# Mutations in a minibinder against a Savagea serpentis restriction endonuclease

A phenylalanine sits beside an aspartate in a loop at one edge of the binding site on this Savagea serpentis restriction endonuclease. The rest of the site is largely helical, mixing small hydrophobic side chains with lysines and polar residues. Every structure and binding outcome described here comes from prediction, not measurement.

The target sequence, possibly a single domain of the enzyme, is: MDMGMDQVDQMSGREFEEWVAQLYRKLGYTVQLTPQSNDFGADLIVKREGKMSAIQTKRYKNKVGVKAVQEIVAAKPHYKAHEAFVVTNNYFTAPAQKLAKANGVILIDRDGIMKMHRTIKK

The starting binder, with 64 residues and three helices, is: SLTDEIYALADRLYGEDDDDIADRTAEAILDRIELLPPEEQRRVRRRLKESNIAAARRRAAQRR

Predicted starting complex, target first:
Amino acid sequence: MDMGMDQVDQMSGREFEEWVAQLYRKLGYTVQLTPQSNDFGADLIVKREGKMSAIQTKRYKNKVGVKAVQEIVAAKPHYKAHEAFVVTNNYFTAPAQKLAKANGVILIDRDGIMKMHRTIKK
Amino acid sequence: SLTDEIYALADRLYGEDDDDIADRTAEAILDRIELLPPEEQRRVRRRLKESNIAAARRRAAQRR
Repeated sequence: MDMGMDQVDQMSGREFEEWVAQLYRKLGYTVQLTPQSNDFGADLIVKREGKMSAIQTKRYKNKVGVKAVQEIVAAKPHYKAHEAFVVTNNYFTAPAQKLAKANGVILIDRDGIMKMHRTIKK
Repeated sequence: SLTDEIYALADRLYGEDDDDIADRTAEAILDRIELLPPEEQRRVRRRLKESNIAAARRRAAQRR
């Protein structure tokens, strides 16, 4: 069932986290939620084809700034992840994009989420 | 020095709760790094990444 981004925008942060987890599961990933504490900025750990990724989700009314990028930087070494991502229902600020590039953090914005969701369609 | 300014800005960034101020601070850091010689840019970027990781670990460790 297609869900419009208007519906996603109404989700709580926890609902968005679970919705993103389901997107990854449908794409063939094994998904593990991190503990609420000591998460090192990661909400999800996903695995596929021997590759592990740490994912922070942000359901924001406004653009996501550098603080989200700073939060996930420690997750990669902590979980020994191959990749680190920030995933949002919104867009990233230019400084966030620059900082993410400098730290090897991959950003998935609103357009990226919609593309992933379309890829899953029956 | 320029490097001293960068590290001072980084210290402010790590403690900054306001998203707009944090973005402007990060931008100021990145702009200043570009003014450094290439070898120094690599060294500064490495140190800032290590500092950011340490700050993130301290934040995570504060939970009870």

All mutations are in the binder. Each design is compared with the parent sequence, the best obtained up to that point.

## Tyr14Phe and Glu27Ala

Tyr14 in helix 1 grazes target Lys67 and Gln70, while Glu27 in helix 2 rests on target Pro95. The pair is predicted to be tolerated, and the parent stays. Phe14 only brushes Gln70 and Ala27 hardly reaches Pro95, suggesting that neither the hydroxyl nor the carboxylate is essential.

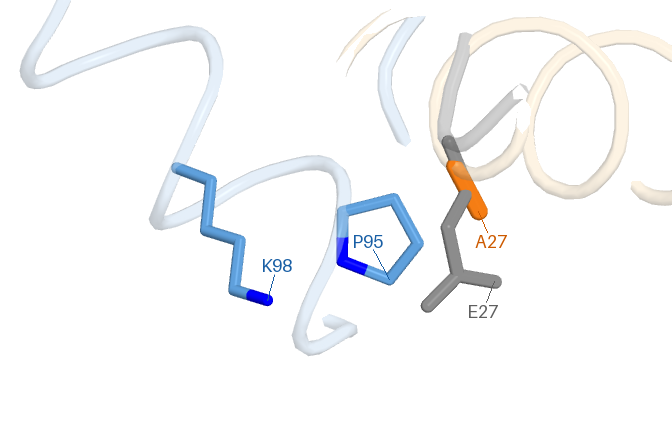
Glu27Ala near target Pro95 and Lys98, with the old side chain gray, the new one orange and target residues blue. These views use one predicted model apiece and draw its polar contacts as dashes; the discussion ignores those that don't recur across predictions.

## Glu27Tyr and Ala61Gln

Glu27 lies against target Pro95, whereas Ala61 in helix 3 has no lasting partner. Predicted binding is reduced. Tyr27 still meets Pro95 and Gln61 stays clear of the target, so the contacts leave the loss unexplained.

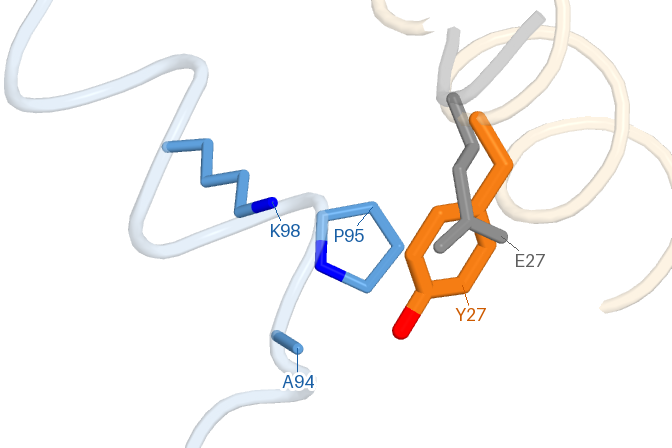
Glu27Tyr with target Ala94, Pro95 and Lys98.

## Asp23Leu and Arg63Gln

Asp23 in helix 2 nestles among target Val66, Thr93 and Pro95, hydrogen bonding to Thr93 and the Val66 backbone. Arg63 makes no regular contact. The mutations are predicted to be severely damaging, and the binder cannot be placed reliably. Leucine cannot accept hydrogen bonds through its side chain, making the loss of Asp23 the likelier cause.

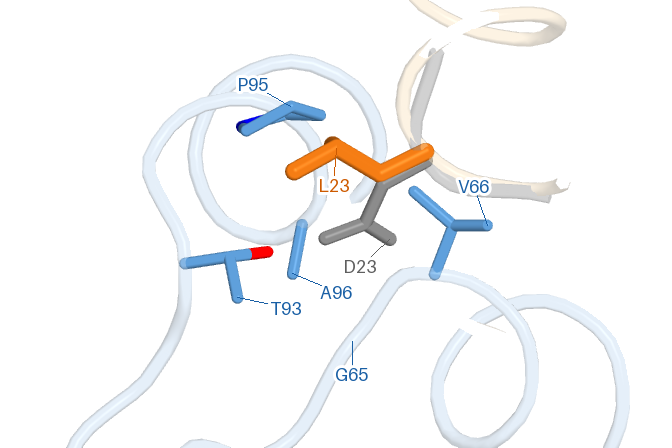
Asp23Leu, overlaid on the parent's pose, with target Val66, Thr93 and Pro95.

## Glu16Asp, Asn52Arg and Arg63Ile

The loop residue Glu16 forms a backbone hydrogen bond with target Lys67, Asn52 in helix 3 touches target Gln70, and Arg63 is free. This design has reduced predicted binding. Asp17 takes over the Lys67 bond, Ile63 finds no partner, and Arg52 reaches target Val73 and hydrogen bonds to target Asn103. Those contacts may not compensate for leaving Gln70.

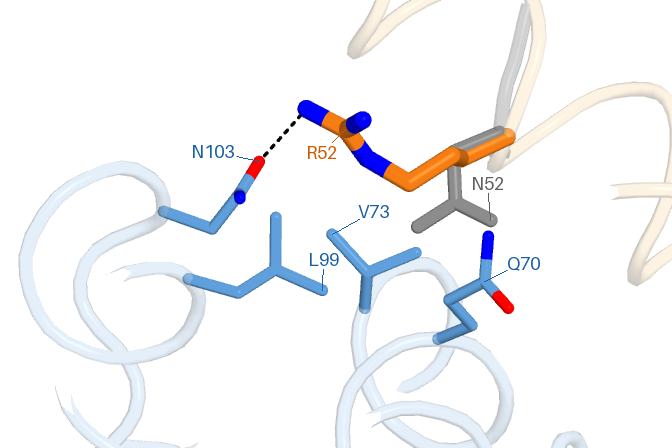
Asn52Arg with target Gln70, Val73 and Asn103.

## Glu27Gln and Ala56Val

Glu27 contacts target Pro95, and Ala56 in helix 3 just reaches target Ala74. Predicted binding is improved, and this design becomes the parent sequence. Gln27 keeps Pro95, while Val56 fits against target Glu71 and Ala74, plausibly filling space that alanine leaves empty. Asn52 also gains hydrogen bonding to target Gln70, and Arg63 a salt bridge to target Asp39.

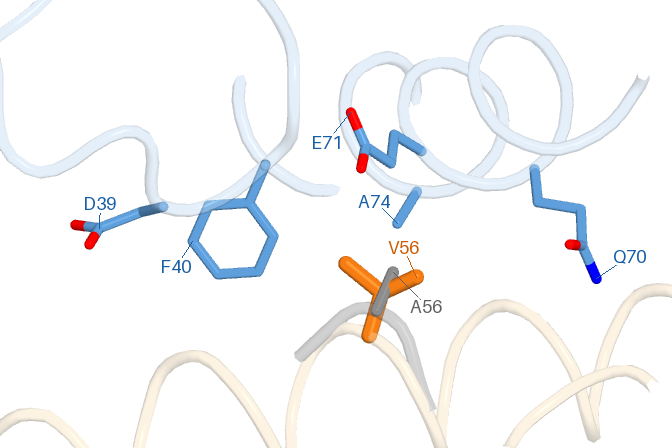
Ala56Val with target Gln70, Glu71 and Ala74.

## Ala22Gly, Asn52Arg and Arg57Ala

Ala22 in helix 2 sits against target Lys67, Asn52 hydrogen bonds to target Gln70, and Arg57 in helix 3 leans on target Phe40. Predicted binding is sharply reduced, with no dependable model of the complex. All three contacts are put at risk, and glycine may also weaken the helix.

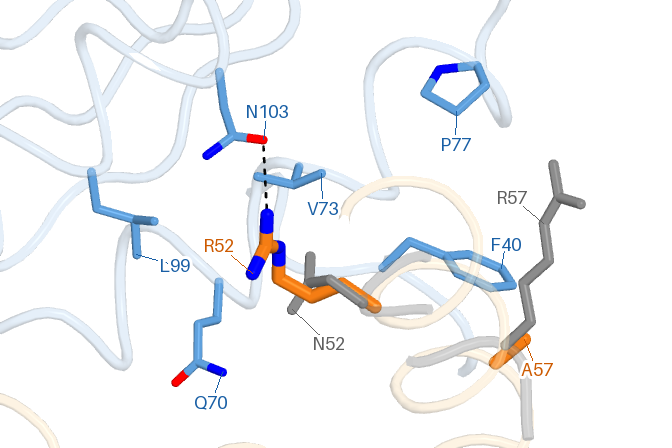
Asn52Arg and Arg57Ala with target Phe40, Gln70 and Val73.

## Glu16Pro, Leu30Phe and Arg63His

Glu16 bonds to target Lys67, Leu30 in helix 2 lies along target Lys98, and Arg63 pairs with target Asp39. The combination is predicted to be damaging. Phe30 adds contact with target Leu99, but the Lys67 bond, the Asp39 salt bridge and Asn52's bond to target Gln70 all disappear. These polar losses probably outweigh the added packing.

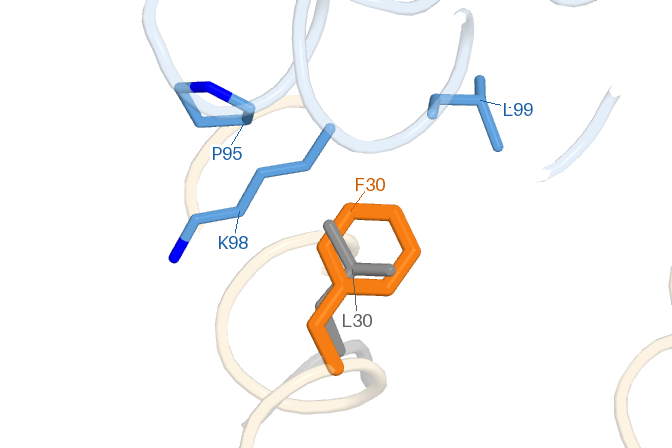
Leu30Phe with target Pro95, Lys98 and Leu99.

## Leu30Trp and Val56Thr

Leu30 touches target Lys98, and Val56 contacts target Glu71 and Ala74. Replacing both reduces predicted binding. Trp30 extends to target Ala102, while Thr56 keeps Ala74 but trades Glu71 for a hydrogen bond to the target Gln70 backbone. The indole may be too bulky, or a hydroxyl may suit position 56 less well than a methyl group.

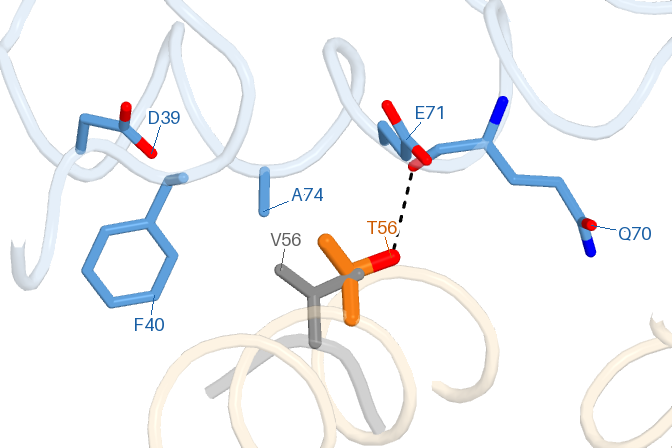
Val56Thr with target Gln70, Glu71 and Ala74.

## Ile53Met and Ala60Glu

In helix 3, Ile53 covers target Val73 and Ala74, and Ala60 adjoins target Asp39 and Phe40. The changes are predicted to be damaging. Met53 retains only Val73, and Glu60, although still touching Phe40, brings a negative charge close to Asp39. Poorer packing and repulsion could both contribute.

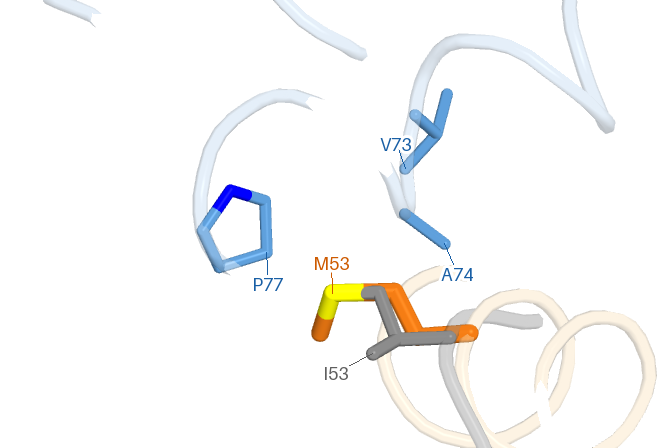
Ile53Met with target Val73, Ala74 and Pro77.

## Arg57Trp, Arg59Lys and Ala60Val

Arg57 and Ala60 both contact target Phe40, with Ala60 also meeting target Asp39. Arg59 lies near the similarly charged target Lys67. Here predicted binding is greatly reduced, and the binder's position becomes uncertain. Extra bulk at 57 and 60 may crowd the target loop, though no contacts are available to confirm this.

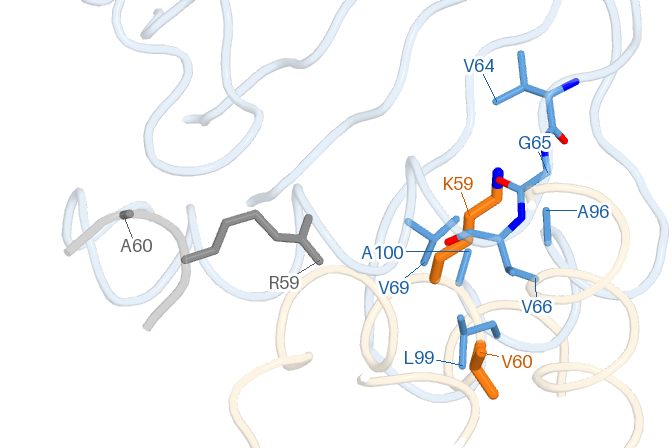
Arg59Lys and Ala60Val, overlaid on the parent's pose, with target residues including Val66, Val69 and Leu99.

## Leu13Met and Glu16Thr

Leu13 in helix 1 rests against target Gln70, and Glu16 makes its backbone bond with target Lys67. Predicted binding is essentially unchanged, so the parent is retained. Met13 and Thr16 preserve both interactions, consistent with a bond that does not need the glutamate side chain.

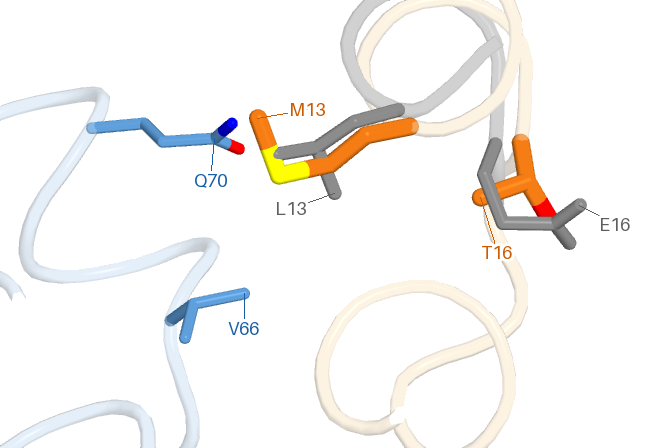
Leu13Met and Glu16Thr with target Val66 and Gln70.

## Glu16Asp and Lys49Glu

Glu16 engages target Lys67, while Lys49 in helix 3 lies across target Val73. This pair is predicted to be strongly damaging. Asp16 yields the Lys67 bond to Asp17, Glu49 scarcely reaches Val73, and Ile53 loses Val73 as well. Uncovering this hydrophobic residue is a plausible cause, although Asp16 may share the blame.

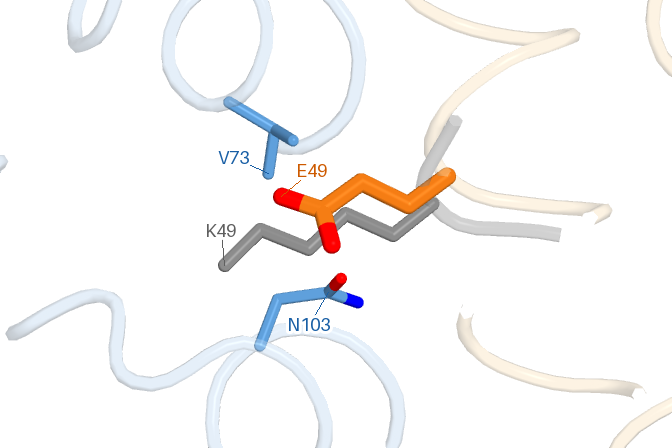
Lys49Glu with target Val73 and Asn103.

## Ala26Gly and Ile53Arg

Ala26 in helix 2 meets target Val66, and Ile53 covers target Val73 and Ala74. The result is reduced predicted binding. Gly26 leaves the interface, Arg53 shifts to target Pro77, and Lys49 slips off Val73. Both helices thus give up nonpolar contact, which likely accounts for the decline.

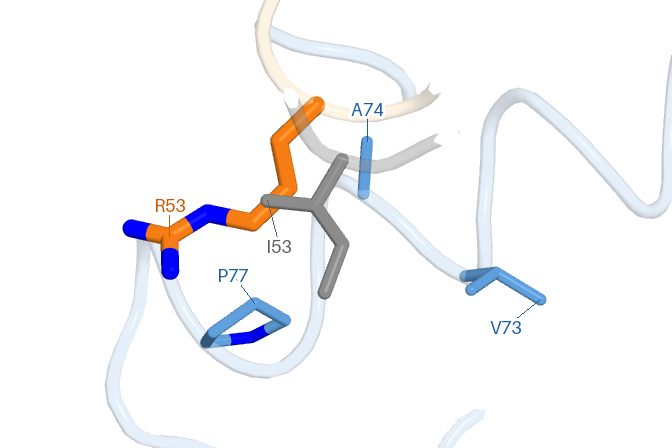
Ile53Arg with target Val73, Ala74 and Pro77.

## Tyr14Phe, Ile29Val and Asn52Met

Tyr14 skims target Lys67 and Gln70, Ile29 in helix 2 lies outside the interface, and Asn52 hydrogen bonds to Gln70. Together the mutations are predicted to be advantageous, and all three enter the parent sequence. Phe14 and Val29 offer little or no contact, but Met52 spans Gln70 and target Val73. It is the likeliest contributor, since it adds nonpolar contact without leaving Gln70 as arginine does.

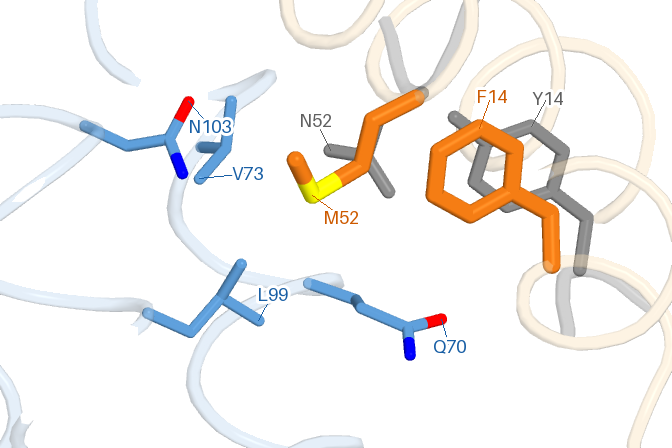
Asn52Met and Tyr14Phe with target Gln70, Val73 and Leu99.

## Ile33Val and Arg45Leu

Ile33 in helix 2 has no stable target partner, and Arg45 in helix 3 only grazes target Ala102. Predicted binding is improved, and both mutations are carried forward. Val33 remains apart, while Leu45 settles against Ala102, whose methyl group should suit a nonpolar neighbor. Glu34 gains a salt bridge to target Lys98 and Val56 reaches target Gln70, although Ala60 leaves target Phe40.

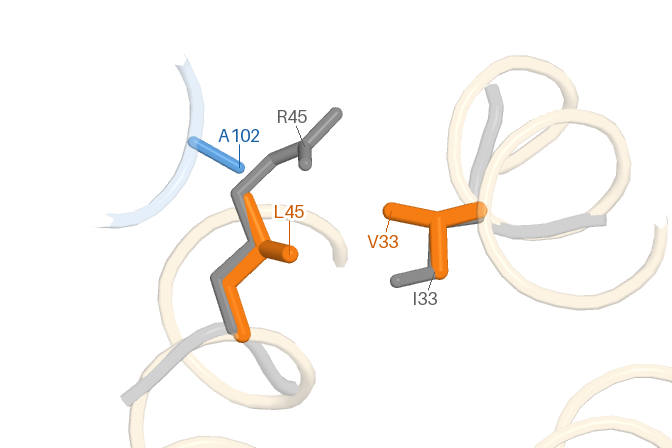
Arg45Leu and Ile33Val with target Ala102.

## Lys49Asn and Arg57Asp

Lys49 contacts target Val73, while Arg57 now only brushes target Pro77 and His78. The design shows reduced predicted binding. Asn49 exchanges Val73 for a hydrogen bond to target Asn103, Asp57 makes only glancing contacts, and Val56 loses target Gln70 and Glu71. Lysine's long hydrocarbon stem may be worth more than the new bond.

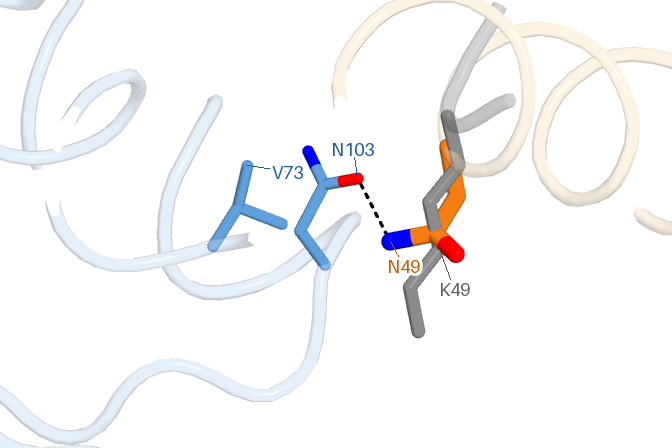
Lys49Asn with target Val73 and Asn103.

## Asp11Gln and Gln62Glu

Neither Asp11 in helix 1 nor Gln62 in helix 3 regularly touches the target. The mutations are predicted to be tolerated, without displacing the parent. Both new residues also stay out of the interface, which probably explains the lack of effect.

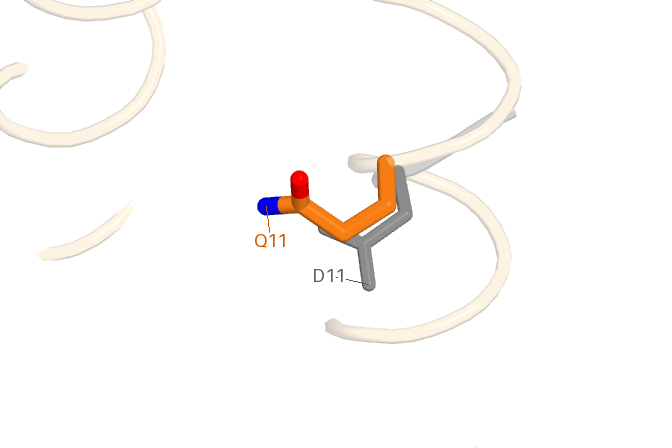
Asp11Gln, with no target residue close enough to draw.

## What the target wants from a binder

The best design carries Tyr14Phe, Glu27Gln, Ile29Val, Ile33Val, Arg45Leu, Asn52Met and Ala56Val. Its interface is modelled with confidence, and its predicted binding is greatly improved over the start.

Its sequence is: SLTDEIYALADRLFGEDDDDIADRTAQAVLDRVELLPPEEQRRVLRRLKESMIAAVRRRAAQRR

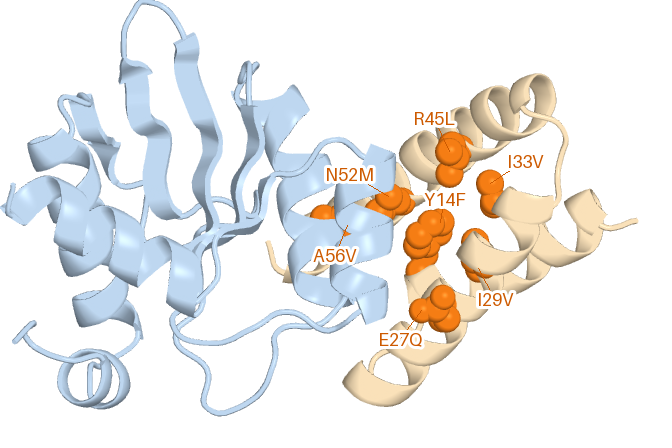
The final complex, with the target pale blue, the binder pale orange and side chains that differ from the start as orange spheres.

On helix 2, the predictions favor Asp23 as a hydrogen-bonding anchor to target Val66 and Thr93, with small alanines at 22 and 26. Gln27 and Leu30 cover target Pro95, Lys98 and Leu99, and the acidic Asp31 and Glu34 pair with Lys98. In the preceding loop, Asp17 makes the backbone bond with target Lys67.

On helix 3, they favor aliphatic surface: Leu45 against target Ala102, and Lys49, Met52, Ile53 and Val56 over the target helix from Gln70 to Ala74. A small Ala60 fits beside target Asp39, while Arg64 pairs with that aspartate and contacts target Phe40.

Because every design changes several residues, individual preferences remain inferences. The predictions argue against leucine at 23, glycine at 22 or 26, aromatics at 27 or 30, aspartate or proline at 16, arginine at 52, and bulk or negative charge at 60. They also disfavor replacing Arg57 or giving up cover of target Val73 and Ala74, and a new hydrogen bond to target Asn103 does not appear to repay lost packing.